User: The target is a Dabb family protein from a Bacteroidales bacterium, possibly just one domain of it, and the binder is a nanobody.

Target: MVRYCVMWKFKPSDGKTSKELAEDVKEKYESLLGLVPGLKSIEVGVNRNEGKTSYDAVMLADFDNWEALAAYKADTLRGNVIQYVKTIAEVRAKVEYER

Starting nanobody: QVQLVESGGGVVQPGRSLRLSCAASGSVSSLDLMGWYRQAPGKQRELVASIDIASGITNYADSVKGRFTISRDNSKNTMYLQMNSLKPEDTAVYYCYAVEYLRSGGTIRIKDDYWGQGTQVTVSS

Folding the sequences together gives this model.
């Protein structure tokens, strides 16, 4: 099992706060479950806290193996979500590991 | 357990229409999403269309938008794919697909997924 973790900080845009954008991102990423082969579980947590070192959201996603993660990274439906996120993301960080 | 049975495939000329059906039986009340995949010779299986059972929200591959329509009849536990303006590149084996989620805390996971046997669609003159 491989876990893929991504954190974002969002800039307010389109009349929405960073937390409202985090909720939009949550819906978009979680909707990929069942549509992208090899994606076995997903959670996007919206941070309830504020602070200089706080990010706005985290995605935790599980895959069967590294090949499944690589296929996810190349997936067109996921690609559409990334294009949206790039318009609102200020900072992005990621970690990938075996569990 | 859920069983999926496709029907409605066949051989048609370009520009014609077909309607695929997928009958679901067994523990169908637990299903969260249904959809259609297709696989052409020498290609990977790709999502064609999906429908979220609770919300009715649909998704379509870009290659079929405006030509194909997914729908579901809750009373018959049957999903349909209306395929209009068929092209030779739509030639493939079409598979019915269904998923049951498990929601635990904030995590959503695939509890079970199900596949039909596939039905051949051939678009040729």

Where is the site?

Model: It spans the target's helical E30, loop residues L33 and L35, and the strand from K40 to E43. The nanobody's CDR3 pairs with that strand, while its CDR1 and framework meet L35. Numbering is sequential along each chain, not an antibody scheme. All structures and effects on binding here are computed predictions, not measurements.

User: What does the nanobody mutant L33F/G106D do?

Model: Predicted binding is greatly reduced. Originally, the binder's L33 in CDR1 rests against target L35, and G106 in CDR3 grazes target E30, I42 and E43. The mutant cannot be placed reliably. Crowding by phenylalanine or repulsion between aspartate and the glutamates could be responsible.

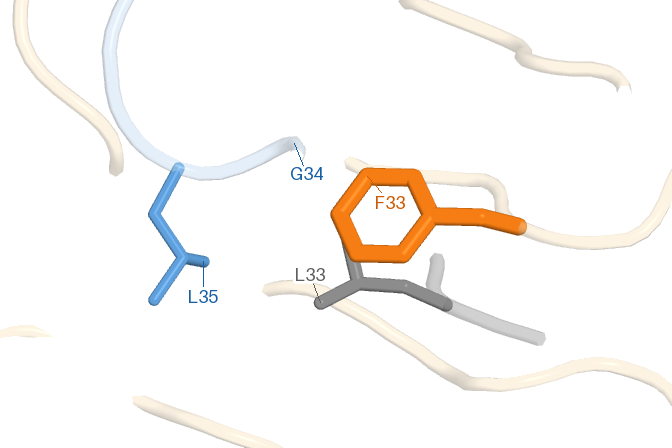
L33F near target G34 and L35, with the old side chain gray, the new one orange and target residues blue. Each close-up shows one of several predicted models, with close polar atoms joined by dashes; some don't hold up in repeat predictions, and the text doesn't count them.

User: And G106F alone?

Model: It ranks worse than the start. Phenylalanine lies against target E43, which glycine only brushes. An aromatic ring may be a poor partner for that charged residue, or the loop may need glycine's flexibility.

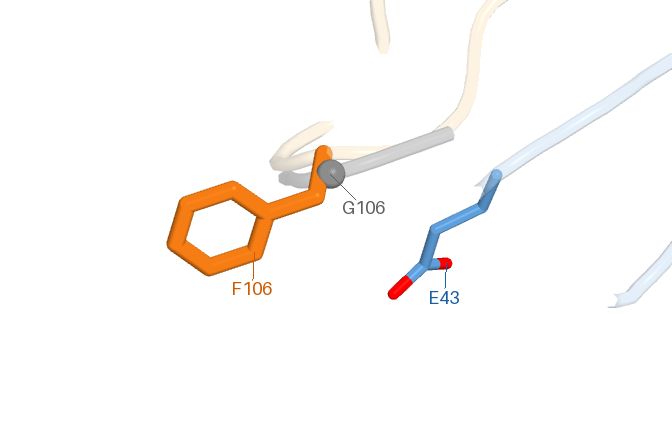
G106F beside target E43.

User: What about S50G, in CDR2?

Model: Predicted binding is improved, making this the running best. Serine and glycine both only skim target L35, but elsewhere the binder's L33 reaches target G34, Y37 hydrogen-bonds to the G34 backbone, and L47 meets target L77. Removing the side chain may let this face settle closer.

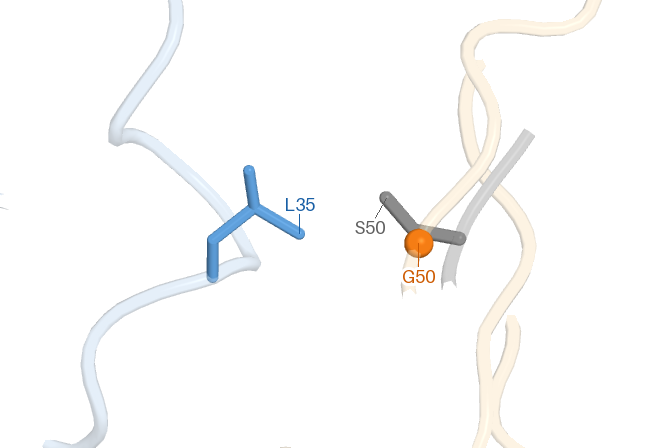
S50G beside target L35.

User: How does T107I/I110Y fare on that background?

Model: It ranks far worse, with no dependable binding arrangement. In the running best, CDR3's T107 hydrogen-bonds to target E43, while I110 touches target L33 and pairs with the K40 backbone. Isoleucine lacks threonine's hydroxyl and tyrosine adds bulk, so either change could be at fault.

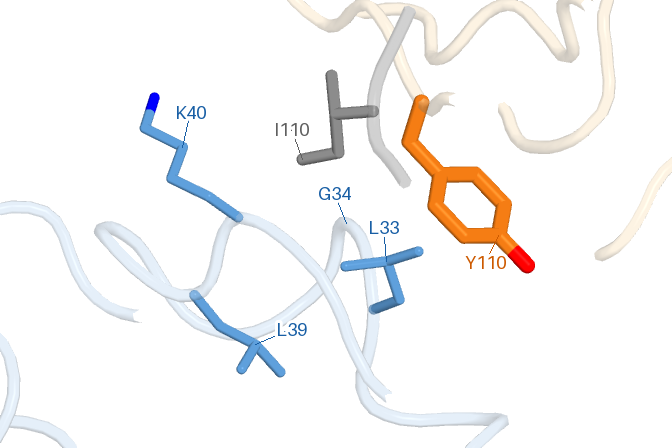
I110Y laid onto the earlier design's pose, near target L33, G34, L39 and K40.

User: And Y101E, also in CDR3?

Model: That is predicted to be severely damaging. Tyrosine lies against target L33 and hydrogen-bonds to its backbone, whereas the glutamate mutant finds no convincing position. A shorter, charged side chain probably cannot both cover the leucine and make that bond.

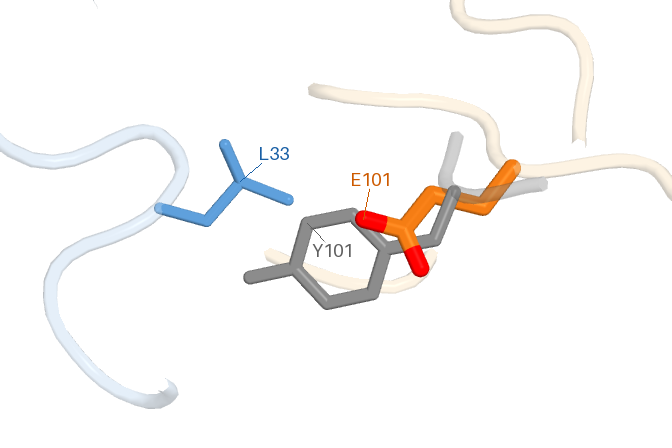
Y101E laid onto the earlier design's pose, near target L33.

User: What happens with R109I?

Model: Predicted binding is essentially unchanged, so S50G remains the running best. This CDR3 arginine touches target S41 and forms a salt bridge with target D62, but sits near the target's positive R3. Isoleucine keeps only S41, and binder Y97 leaves target G34. The lost attraction and repulsion may offset each other.

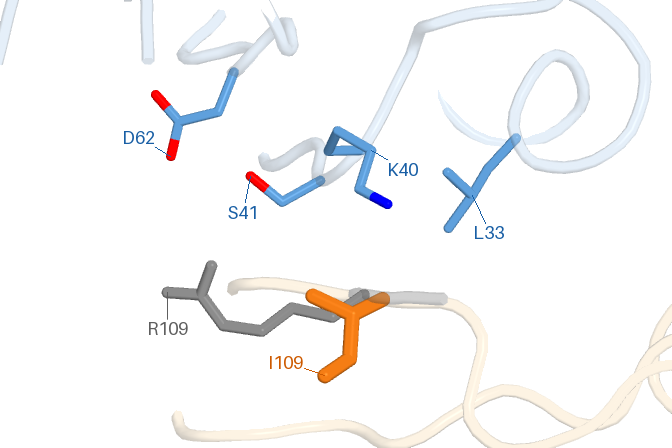
R109I with target L33, K40, S41 and D62.

User: And G106W/T107K?

Model: This mutant is expected to be a weaker binder. Tryptophan reaches target R3 and L60. Lysine has a backbone hydrogen bond to target E43, like threonine engaging that residue, and adds contact with S41 and a salt bridge to the target's D62, though close to R3. CDR2 gains contacts with the target helix, but binder I110 loses its pairing with target K40. The changes cannot be judged separately.

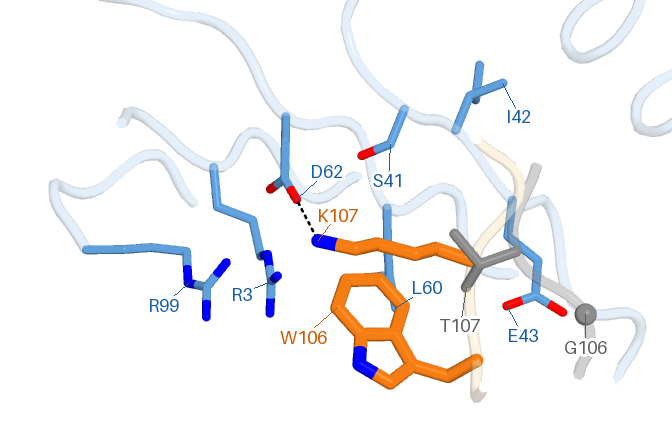
G106W/T107K among target R3, S41, I42, E43, L60, D62 and R99.

User: What does G50L do?

Model: It is predicted to impair binding sharply. Leucine presses on target L35 and P37, where glycine hardly touches. However, binder L47 loses target L35 and L77, and Y37 loses its bond to target G34. The added bulk appears to shift the whole face.

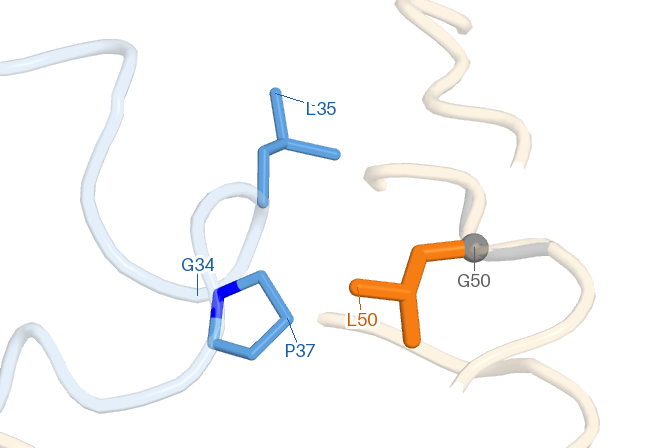
G50L near target G34, L35 and P37, with the old binder laid onto the new pose.

User: How about Y97N, at the base of CDR3?

Model: Predicted binding falls steeply, and no trustworthy complex emerges. Tyrosine sits against target G34. Glycine leaves its backbone exposed to a flat ring, which the small, polar asparagine probably cannot replace.

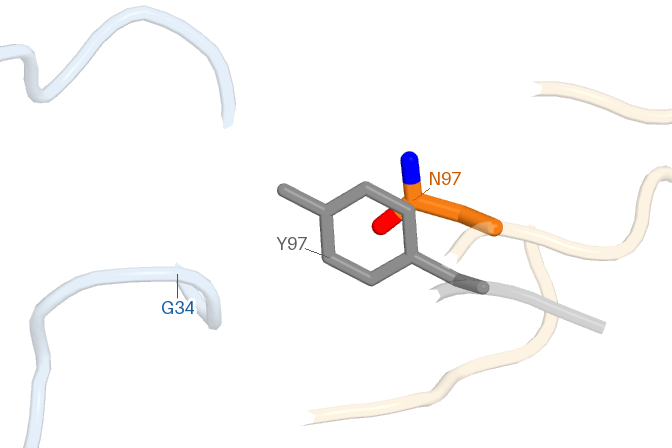
Y97N near target G34.

User: And R109Q?

Model: It is predicted to be advantageous and joins S50G in the running best. Glutamine keeps target S41 while dropping arginine's encounters with target R3 and D62. Binder I57 gains target E27, K28 and S31, although the Y97 contact with target G34 and the I110 pairing with target K40 disappear. Isoleucine also removes the charge, with no gain, so glutamine's polarity may suit this spot better.

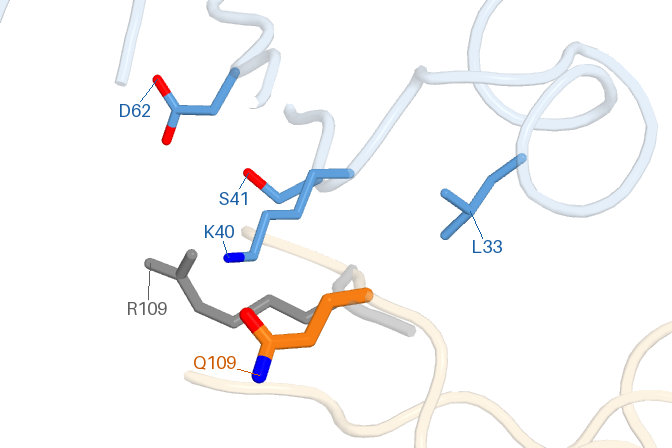
R109Q with target L33, K40, S41 and D62.

User: What about D52T/D113V?

Model: The pair ranks better, and both changes carry into the running best. In CDR2, threonine rests on target S31, which aspartate scarcely reaches. CDR3 position 113 has no lasting target contact either way. Binder Y97 regains target G34, while I57 loses target K28. A closer fit or less negative charge near the target's glutamates might help, but neither change is tested alone.

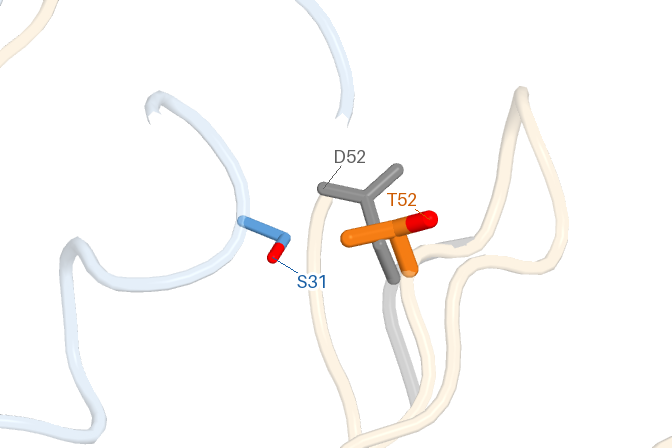
D52T beside target S31.

User: And N59K, in CDR2?

Model: Predicted binding is reduced. Asparagine hydrogen-bonds to target S31 and touches L35 and L77. Lysine retains these, adds target L32 and bonds to the K28 backbone, so the contacts do not explain the decline. Burying a charge among leucines may be costly.

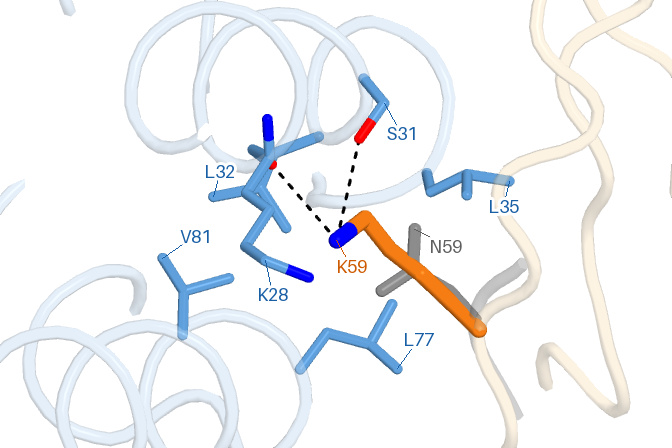
N59K among target K28, S31, L32, L35, L77 and V81.

User: How does I57G/I108P fare?

Model: A much weaker binder is expected. Glycine gives up CDR2's hold on target E27 and S31, and binder T52 also loses S31. In CDR3, proline keeps a backbone bond with target I42 but loses isoleucine's side-chain contacts with target E30, L33 and I42. Either loss could matter.

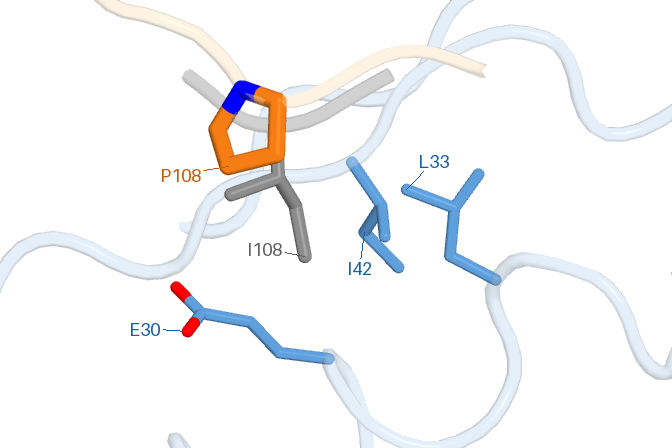
I108P near target E30, L33 and I42.

User: And I110F?

Model: It ranks far worse. Phenylalanine meets target L33 and G34 just as isoleucine does, while binder Y97 loses G34. Those contacts hardly account for so large a drop, but the spot may be too tight for a ring.

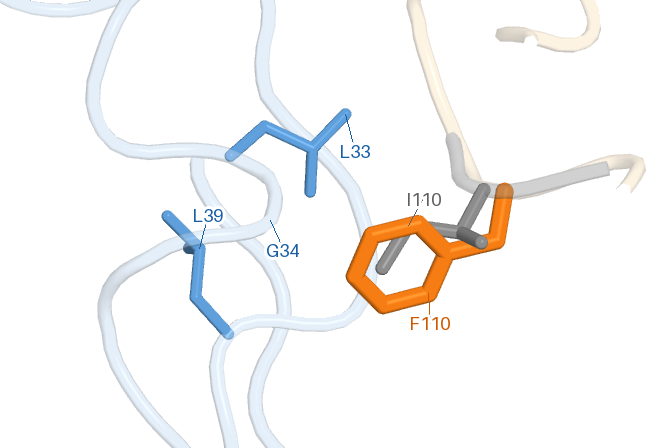
I110F near target L33, G34 and L39.

User: What does G50F do?

Model: Predicted binding is strongly reduced. Unlike glycine, the ring leans on target S31, L35 and L77, and some neighbours gain contacts too. Yet binder T52 and I57 lose target S31, and the binder's L33 loses target G34. Like leucine, it seems to wedge the surfaces out of their fit.

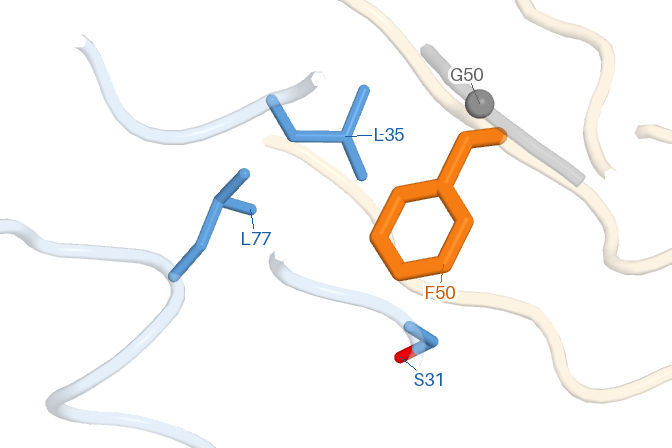
G50F among target S31, L35 and L77.

User: And L33D/I108N?

Model: These changes are predicted to be highly damaging, leaving the complex unresolved. The binder's L33 normally covers target G34 and L35, and I108 covers target E30, L33 and I42. Both replacements put polar groups against largely nonpolar surface, though their shares of the loss are unknown.

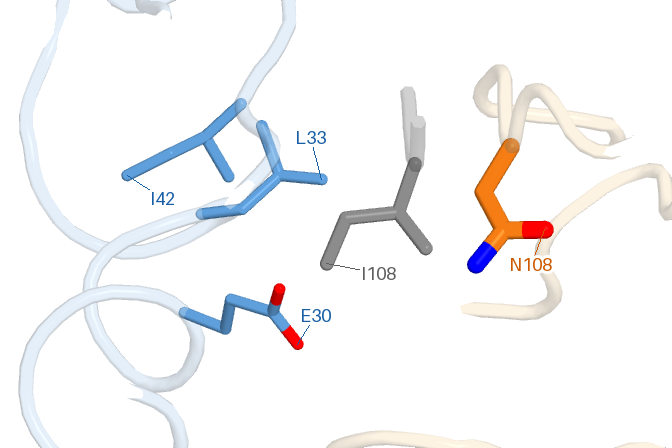
I108N laid onto the earlier design's pose, near target E30, L33 and I42.

User: What about Y101I?

Model: It is predicted to impair binding greatly. Isoleucine still touches target L33 but lacks tyrosine's hydrogen bond to that backbone. Binder I110 regains its pairing with target K40, while CDR1 and CDR2 lose contacts. Taken with Y101E, this suggests the position needs tyrosine's combination of ring and hydroxyl.

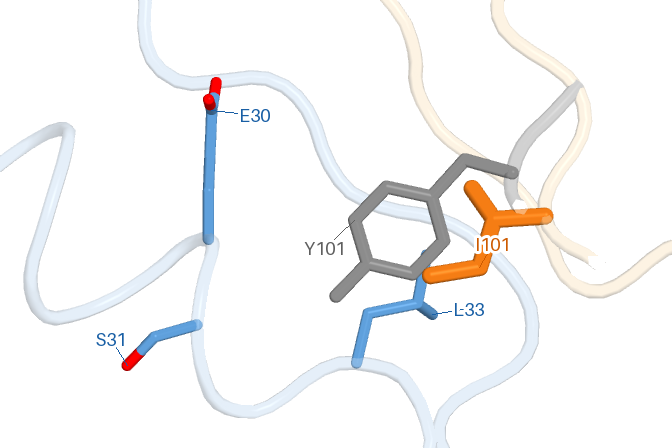
Y101I near target E30, S31 and L33.

User: And G50A?

Model: It is predicted to be tolerated, with no real gain, so glycine stays. Alanine makes firmer contact with target L35. There seems to be room for a methyl group, and the original serine's drawback may be its hydroxyl beside that leucine.

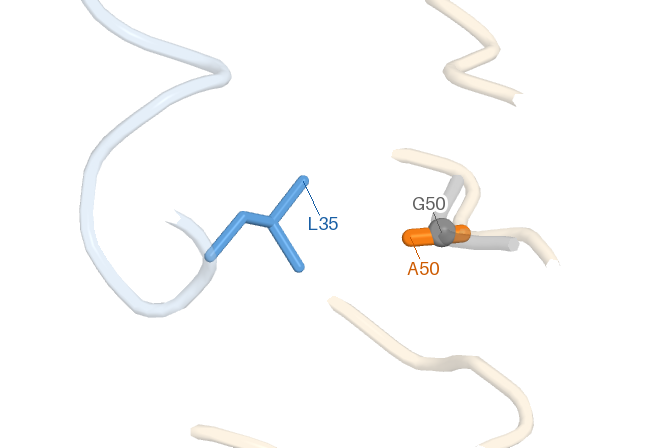
G50A beside target L35.

User: How does S55Y/I108W do?

Model: It ranks worse. Tyrosine in CDR2 touches target E27, as serine does. Tryptophan keeps the backbone pairing with target I42 and adds a hydrogen bond to E30, but loses side-chain contact with target L33 and I42. That lost nonpolar contact is a plausible cause, although S55Y may contribute.

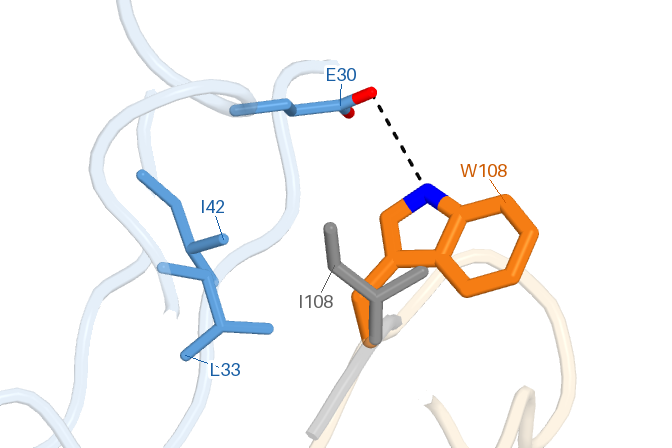
I108W near target E30, L33 and I42.

User: Which design is best overall?

Model: S50G/D52T/R109Q/D113V, which ranks far better than the start and has a confidently predicted interface.

Its sequence: QVQLVESGGGVVQPGRSLRLSCAASGSVSSLDLMGWYRQAPGKQRELVAGITIASGITNYADSVKGRFTISRDNSKNTMYLQMNSLKPEDTAVYYCYAVEYLRSGGTIQIKDVYWGQGTQVTVSS

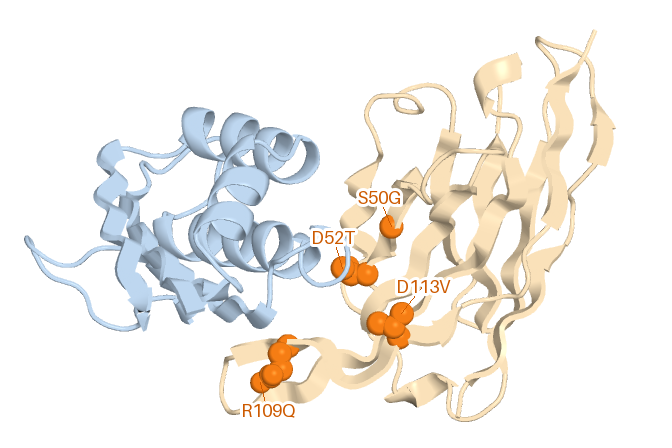
The final complex, with the target pale blue, the binder pale orange and side chains that differ from the start as orange spheres.

User: What does this target want from a binder?

Model: The predictions favor close, mostly nonpolar coverage of the target's L33, G34 and L35. On the binder, tyrosines at 97 and 101 lie against that loop and hydrogen-bond to its backbone, alongside L33, L47 and I110. Binder I108 pairs with the target strand at I42, and T107 bonds to target E43, although the evidence for binder positions 33, 107 and 108 comes only from paired changes.

Position 50 does best with glycine or alanine, 106 with glycine, and 59 and 109 with neutral amides. Binder T52 and I57 support the contact with the target helix around S31.

The predictions argue against bulk at 50, rings at 106 or 110, lysine at 59 and replacing either tyrosine. Extra contacts at one position often fail to help, especially when they displace its neighbours.